On the major sperm protein of Caenorhabditis, neighboring strands form a surface where methionine, valine, cysteine and phenylalanine sit among charged side chains. A 66-residue minibinder covers this patch with its N-terminal loop, the start of helix 1 and one face of helix 3. All structures and outcomes here are predictions, with no affinity measurements behind them.

Target sequence: MEKEKSKTESLKKDEIDEANSESSKVPLAIDPEEAKLPNAGGKSEHMVVNFTSKRMAIKVRCGNALFRVEPTHMIIEPNKCRQLTINRMPGPIQKDKAIVQYLQIENDVQDPKTAFKAADSAGTKIPHLKIKLVAGASGGRQMSREVVDE

Starting binder: QEPPAGRYIIDLTELKDVARNREDIKAILRKNGFTDPKKIEYWAKRFEPIYARFKRIEAARARAQQ

Computed backbone of the complex, before any changes:
């Protein structure tokens, strides 16, 4: 029992955000956009890229306890990118997603958690991207055990 | 040992200034703390389209400022 997607509405928001990214208006990218994570456990590394001239606060969520993300919060300065790691605990085959929320922040903001807390309290709609969490080989990761053999 | 999550801070403007090919991107990755040759090769390959996208975004912004 289960995963419950917190609501079908979040999937609809994801589709709207994907449509906006087609016009090159999405300020961030995540590379790769899929995490290949075997049932026995594994690590997937991703770059979150800030293409804009604005500071961005990032919050990463996953509602499935098999997956741990690090860091959960960060600030990405203009035109920079930072690494995000997704670790999977051993467990059954599942498809899931990680949600990467982002907010433009002012120069004096130093704690990304404060920015997200304020936006939530104000009822602000927070844009997001997603990372697809899949079992087995997918995408451009090396197919050898070298990447996961750390 | 690779830097921990959240520590890689790669500056796209640094790529713009020097990165004309994959070898230039590898040099930037080494400068930013990457040490494993297989990870350097992997990320250099993935940064090629990221950098291309950055250049398109910059070009579009330059036109909008005219």
């Amino acid at each position: 029992m289960e995963k419950e997607k917190s609501k079908t509405e979040s999937l609809k928001k994801d589709e709207i955000d994907e449509a906006n990214s087609e016009s090159s208006k999405v300020p961030l990218a995540i590379d790769p956009e899929e995490a290949k994570l075997p049932n026995a456990g594994g690590k997937s590394e991703h770059m979150v890229v800030n293409f804009t001239s604005k500071r961005m606060a990032i919050k990463v969520r996953c509602g499935n306890a098999l997956f741990r993300v690090e860091p959960t919060h960060m600030i990405i300065e203009p035109n920079k990118c930072r690494q995000l790691t997704i670790n999977r605990m051993p467990g059954p085959i599942q498809k899931d997603k990680a949600i990467v929320q982002y907010l433009q922040i002012e120069n004096d903001v130093q704690d990304p958690k404060t920015a997200f807390k304020a936006a939530d309290s104000a009822g602000t709609k927070i844009p997001h991207l997603k990372i697809k969490l899949v079992a087995g080989a997918s995408g451009g990761r090396q197919m050898s055990r070298e990447v996961v053999d750390e | 040992q690779e830097p921990p999550a959240g520590r890689y801070i790669i500056d796209l403007t640094e790529l713009k200034d020097v990165a004309r090919n994959r070898e230039d991107i590898k040099a930037i990755l080494r400068k930013n703390g990457f040490t494993d040759p297989k990870k350097i090769e992997y990320w250099a390959k993935r940064f090629e389209p990221i950098y291309a996208r950055f250049k398109r975004i910059e070009a579009a912004r330059a036109r909008a400022q005219q």

Each variant is made from the running best, initially this starting design, and compared with it. Changes are always in the binder.

The first variant combines A5V, K39E and R61Y. Loop residue A5 rests against target E70. On helix 3, K39 forms a salt bridge with target E45, while R61 touches target T52 and hydrogen-bonds to the backbone of target F51. Predicted affinity is far lower, and the binder cannot be placed reliably. A glutamate facing target E45 could be repelled, though any of the changes may contribute.

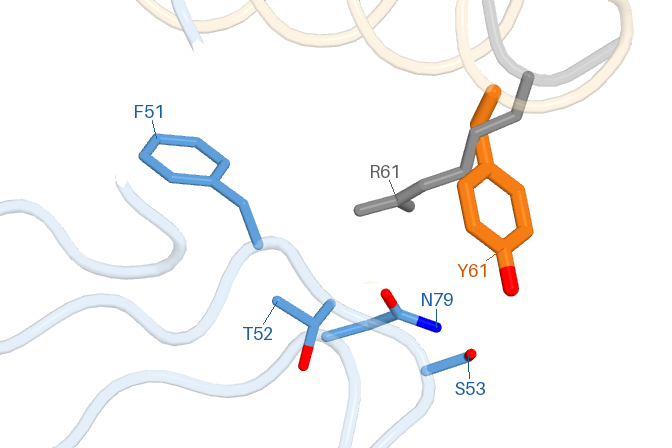
An overlay shows R61Y near target F51 and T52, with the old side chain gray, the new one orange and target residues blue. Here and below, any dashes link polar atoms that lie close in one sampled model; the text goes by what most predictions agree on, which may be fewer bonds.

Next come A5G, K38R and K39L. A5 and K39 meet target E70 and E45, respectively, while K38 has no steady partner. The combination is predicted to destabilize the complex. G5 only grazes the target, and L39 leans on target E45 without pairing charges. Losing that salt bridge may outweigh a new hydrogen bond from binder W43 to target Q83.

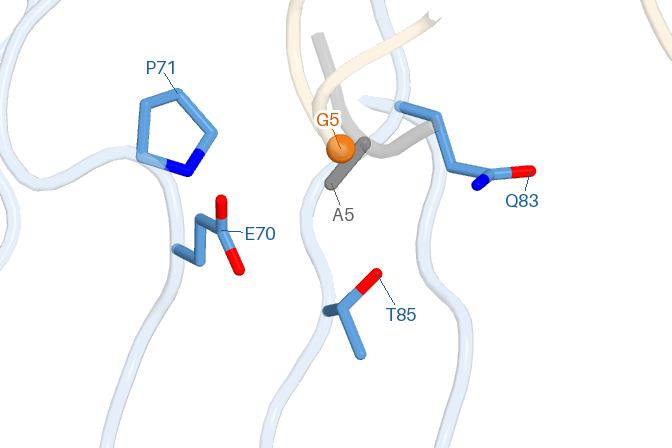
A5G beside target E70, P71, Q83 and T85.

G6Q, I10N and W43Y alter both the loop and helix 3. G6 makes backbone hydrogen bonds to target R82 and Q83, I10 pairs backbones with target C81, and W43 lies across target D31, E45, H46 and M47. Predicted affinity falls sharply, with no dependable pose. A smaller ring and a polar replacement for isoleucine could both weaken packing.

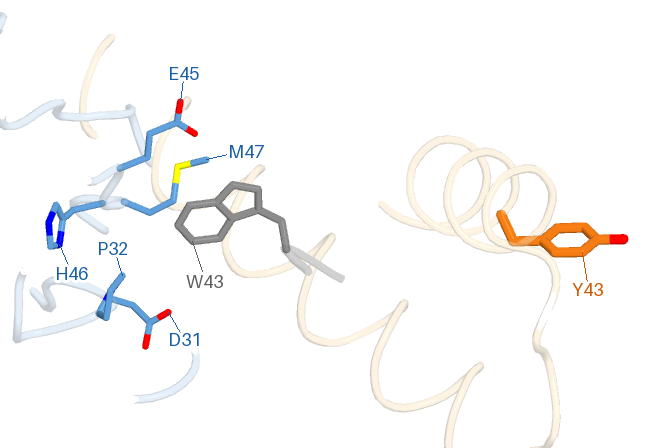
W43Y in an overlay with target D31, E45, H46 and M47.

W43F and I50A shrink the same tryptophan and a helix 3 isoleucine that sits against target D31, V49 and F51. The pair is predicted to destabilize the complex severely. No clear binding arrangement emerges, plausibly because too much nonpolar surface is gone.

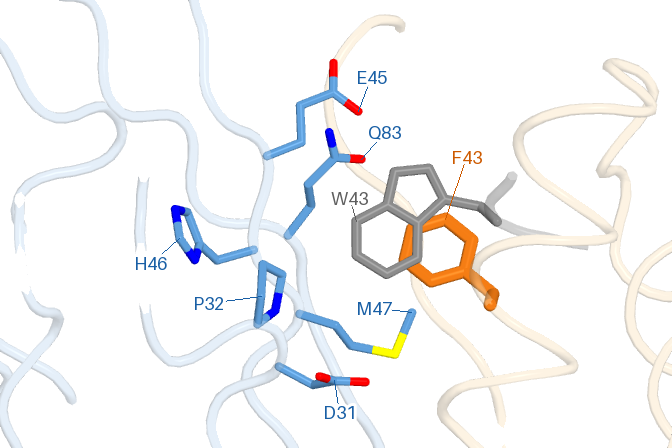
W43F among target D31, E45, H46 and M47.

A5E puts an acid where alanine touches target E70, and Y51V trims a helix 3 residue with no lasting target contact. Predicted affinity is higher, and this becomes the running best. E5 only brushes target R82, and V51 has no steady partner. Binder G6 loses its backbone pairing with target Q83, and binder T13 leaves target N79. These contacts do not explain the gain.

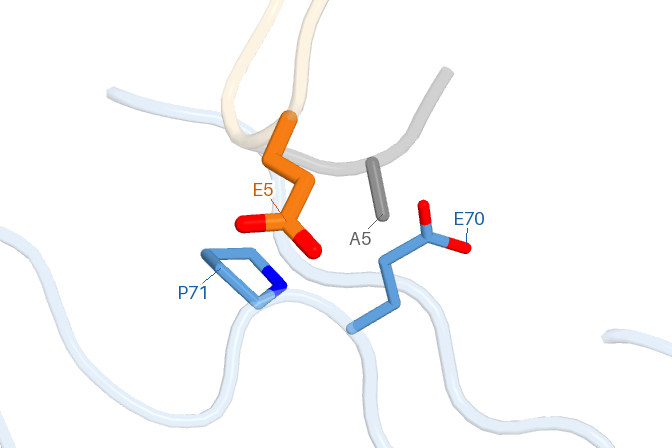
A5E in an overlay with target E70 and P71.

Near the end of helix 3, R61H replaces the arginine bonded to the backbone of target F51, and R63F replaces one with no regular contact. Predicted affinity is about the same, so neither is kept. H61 merely skims target S23 and F63 finds no partner, suggesting that the original hydrogen bond is dispensable.

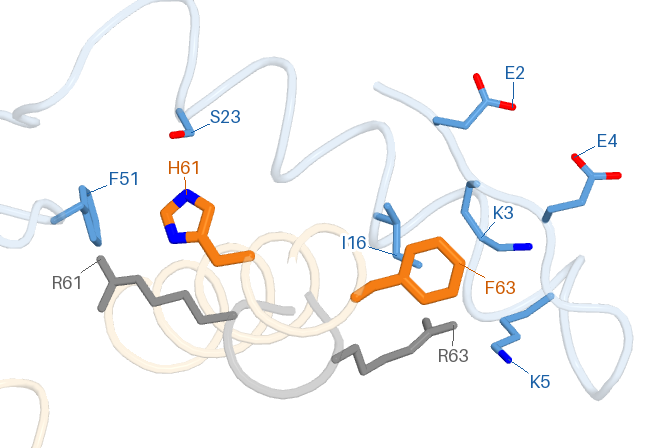
R61H and R63F with target I16, S23 and F51.

I9E comes with W43V. Loop residue I9 lies against target K80 and R82, while W43 covers the patch around target H46. Predicted affinity is much lower. E9 gains a salt bridge to target R82, but V43 reaches only target M47. The binder shifts, losing contacts that include its D11 salt bridge to target K80. The new charge pair probably cannot make up for the missing ring.

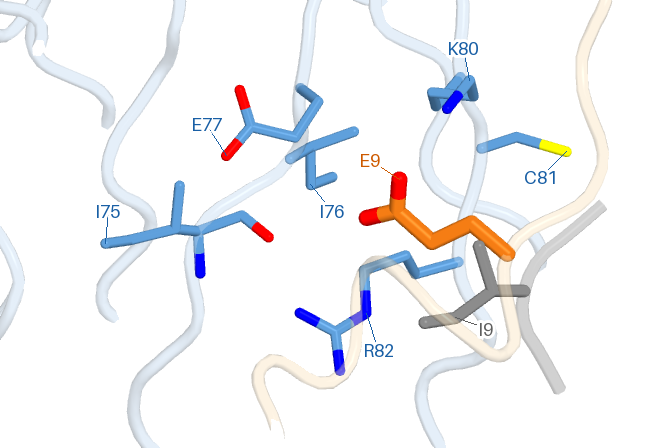
I9E next to target K80, C81 and R82.

P3S, G6S and Y8R all fall in the loop. P3 has no steady contact, G6 now just grazes target R82, and Y8 rests on target Q83 and pairs with its backbone. The set is predicted to stabilize the complex and is carried forward in the running best.

Both serines hydrogen-bond to target E70, and S6 also touches target P71 and bonds through its backbone to target R82. R8 makes only faint contacts. Elsewhere, binder E2 gains a salt bridge to target R82, and binder A60 meets target A19. Small hydroxyl groups suit a carboxylate partner and may anchor the loop, although no change is tested alone.

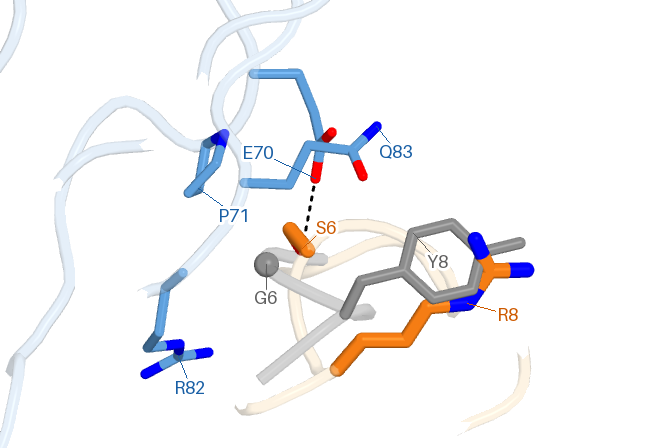
G6S and Y8R with target E70, P71, R82 and Q83.

R7K and F34E change two loop residues in glancing contact, R7 with target R82 and F34 with target M47 and Q83. Predicted affinity holds level, and the running best stays. K7 behaves like the arginine, E34 has no steady contact, and binder I10 picks up target M47. Both changed positions seem peripheral.

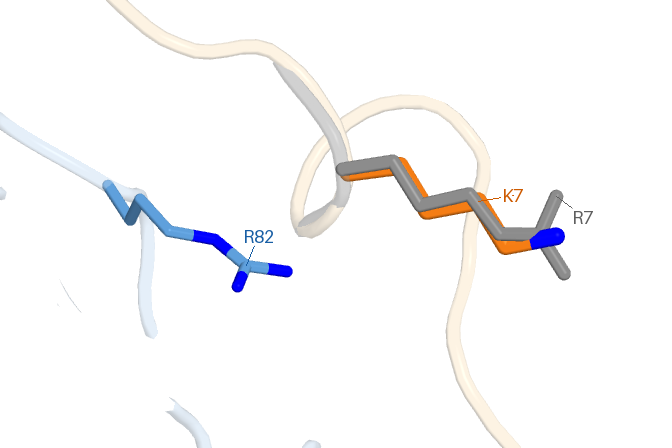
R7K beside target R82.

A60Y, R61Y and A64N rework the end of helix 3. A60 sits on target A19, R61 hydrogen-bonds to target S23 and the target's F51 backbone, and A64 brushes target I16. The complex is predicted to be about as stable as before, and the changes are set aside. Of the three, only Y60 reaches the target, lightly at S23, so the old contacts probably add little.

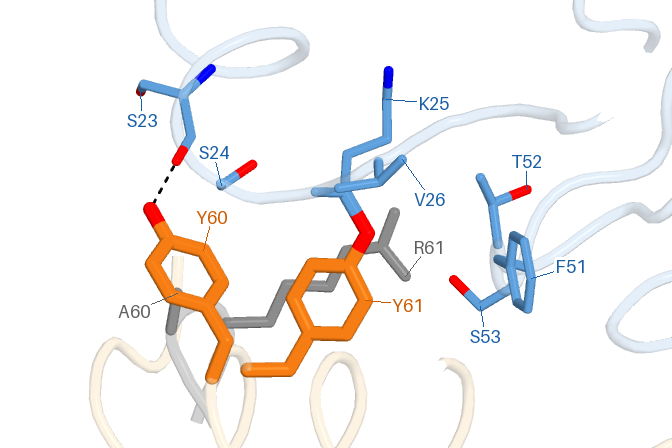
R61Y and A60Y near target S23, F51 and T52.

A60S and A64E put polar groups in place of the alanines that meet target A19 and I16. Predicted affinity is essentially unchanged, leaving the running best in place. S60 has no steady partner and E64 just reaches target S24, again suggesting a tolerant helix end.

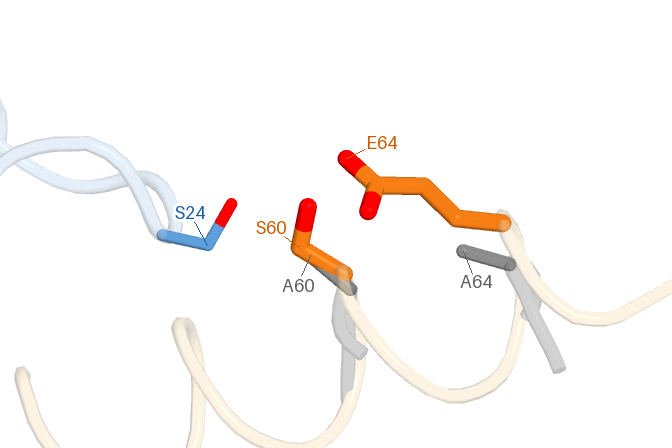
A60S and A64E in an overlay with target S24.

S6F replaces the serine bonded to target E70, while R46Q removes a helix 3 arginine that forms a salt bridge with target D31. The pair is predicted to destabilize the complex greatly, and the binder's position becomes uncertain. Phenylalanine lacks the hydroxyl and may crowd the loop, while glutamine lacks the charge. Either could be responsible.

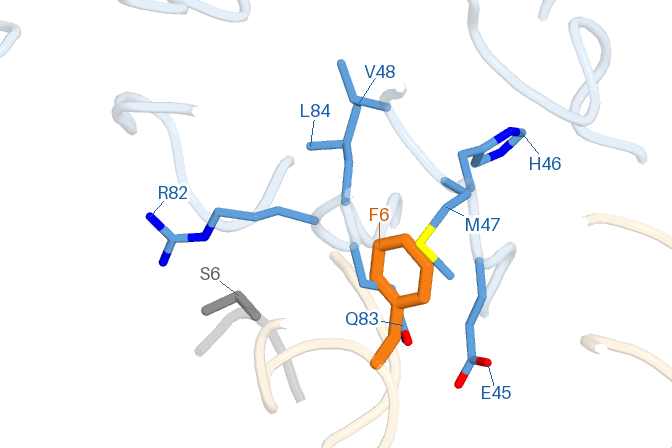
S6F in an overlay with target M47, R82 and Q83.

I9D and K39H change the isoleucine lying on target K80 and R82 and the lysine paired with target E45. Predicted affinity is lower. D9 forms a salt bridge with target R82 but leaves K80, and H39 makes no lasting contact. The binder's serine side chains also release target E70, and its E2 loses target R82. The new acid may compete for that arginine and unsettle the loop.

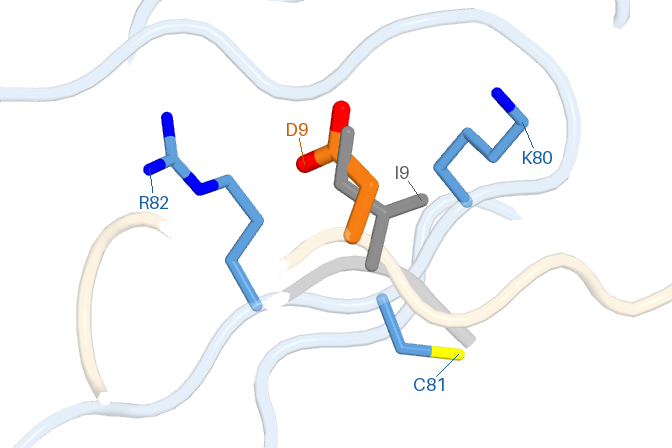
I9D alongside target K80, C81 and R82.

I50S, R53S and E58A shorten three side chains on helix 3. I50 contacts target D31, V49 and F51, R53 leans on that same F51, and E58 has no steady partner. Predicted affinity drops steeply, and no trustworthy pose remains. Uncovering the target's nonpolar patch is a likely cause, consistent with the variant containing I50A.

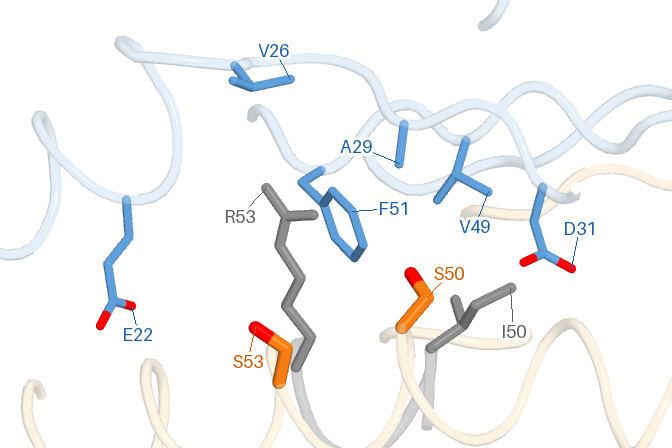
I50S and R53S in an overlay with target D31, V49 and F51.

E5D, K39R and R46V come together. E5 lightly touches target Q83, while K39 and R46 form salt bridges with target E45 and D31. The combination is predicted to destabilize the complex strongly. R39 keeps its bridge, and D5 takes over from binder E2 in pairing with target R82. V46 touches target D31 but offers no charge, and binder S3 loses its bonds to target E70. Those losses may outweigh several contacts gained nearby.

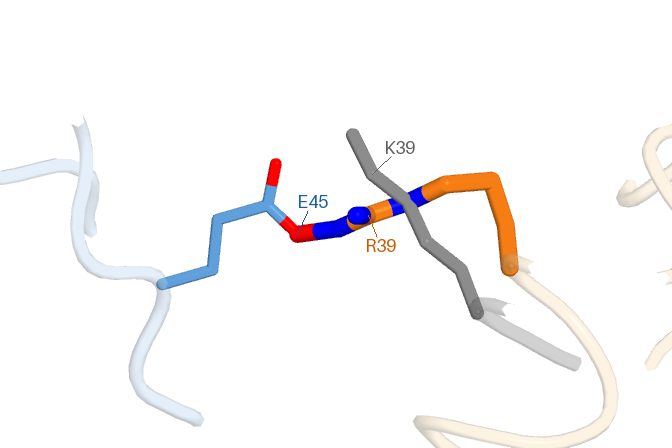
K39R facing target E45.

Another variant carries L12R, R53K and E58D. L12, on helix 1, nestles among target V49, F51, N79 and C81 and pairs backbones with that N79. R53 rests on target F51, and E58 has no regular contact. Predicted affinity is far lower. R12 keeps the backbone pairing and adds a hydrogen bond to target N79, but loses target C81. K53 leaves the target, and the serine side chains let go of target E70. A charge in leucine's nonpolar niche may be costly, as may the lost packing at position 53.

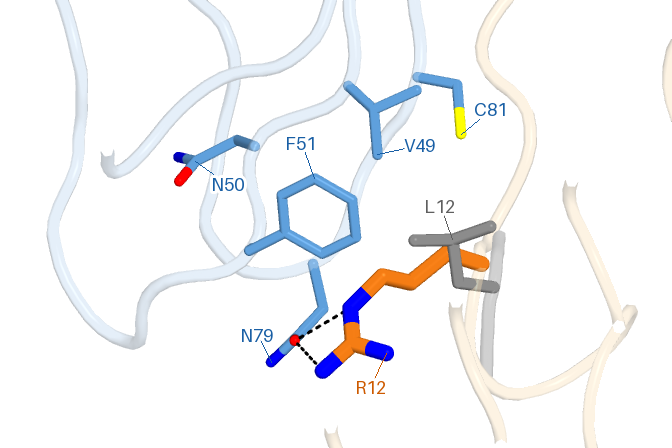
L12R amid target V49, F51, N79 and C81.

The best design overall carries A5E and Y51V together with P3S, G6S and Y8R. Its predicted affinity is far higher than the starting binder's, and its interface is modelled with confidence.

Final binder: QESPESRRIIDLTELKDVARNREDIKAILRKNGFTDPKKIEYWAKRFEPIVARFKRIEAARARAQQ

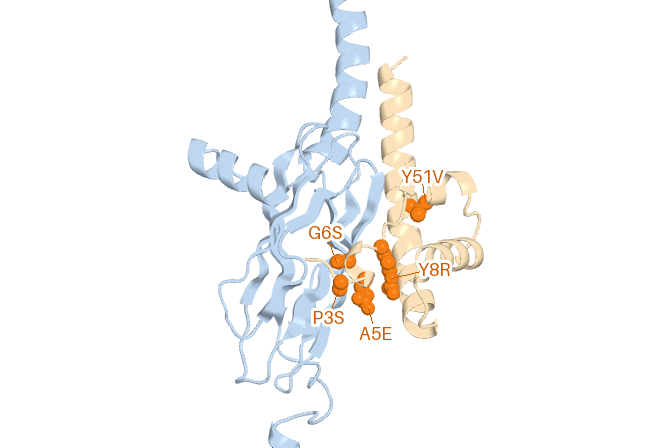
The whole final complex, with the target pale blue, the binder pale orange and side chains that differ from the start as orange spheres.

Against this target, the predictions favor a nonpolar center. Binder L12, F47, I50, F54 and I57, helped by R53, cover target M47, V49, F51 and C81, while the broad ring of binder W43 spans target D31 and E45 through M47. The backbones of binder I10 and L12 pair with target C81 and N79.

Around that center, they favor matched polar partners: binder K39 and R46 opposite target E45 and D31, binder E2 and D11 opposite target R82 and K80, and serines at binder positions 3 and 6 for target E70. The end of helix 3 tolerates varied side chains.

Because the changes come in groups, the cautions for single positions are inferences. The predictions argue against shrinking binder W43 or I50, placing a charge at 12, an acid at 9 or a bulky ring at 6, and removing the positive charge at 39 or 46. An added salt bridge or hydrogen bond seems a poor trade when it costs the packing and polar contacts already in place.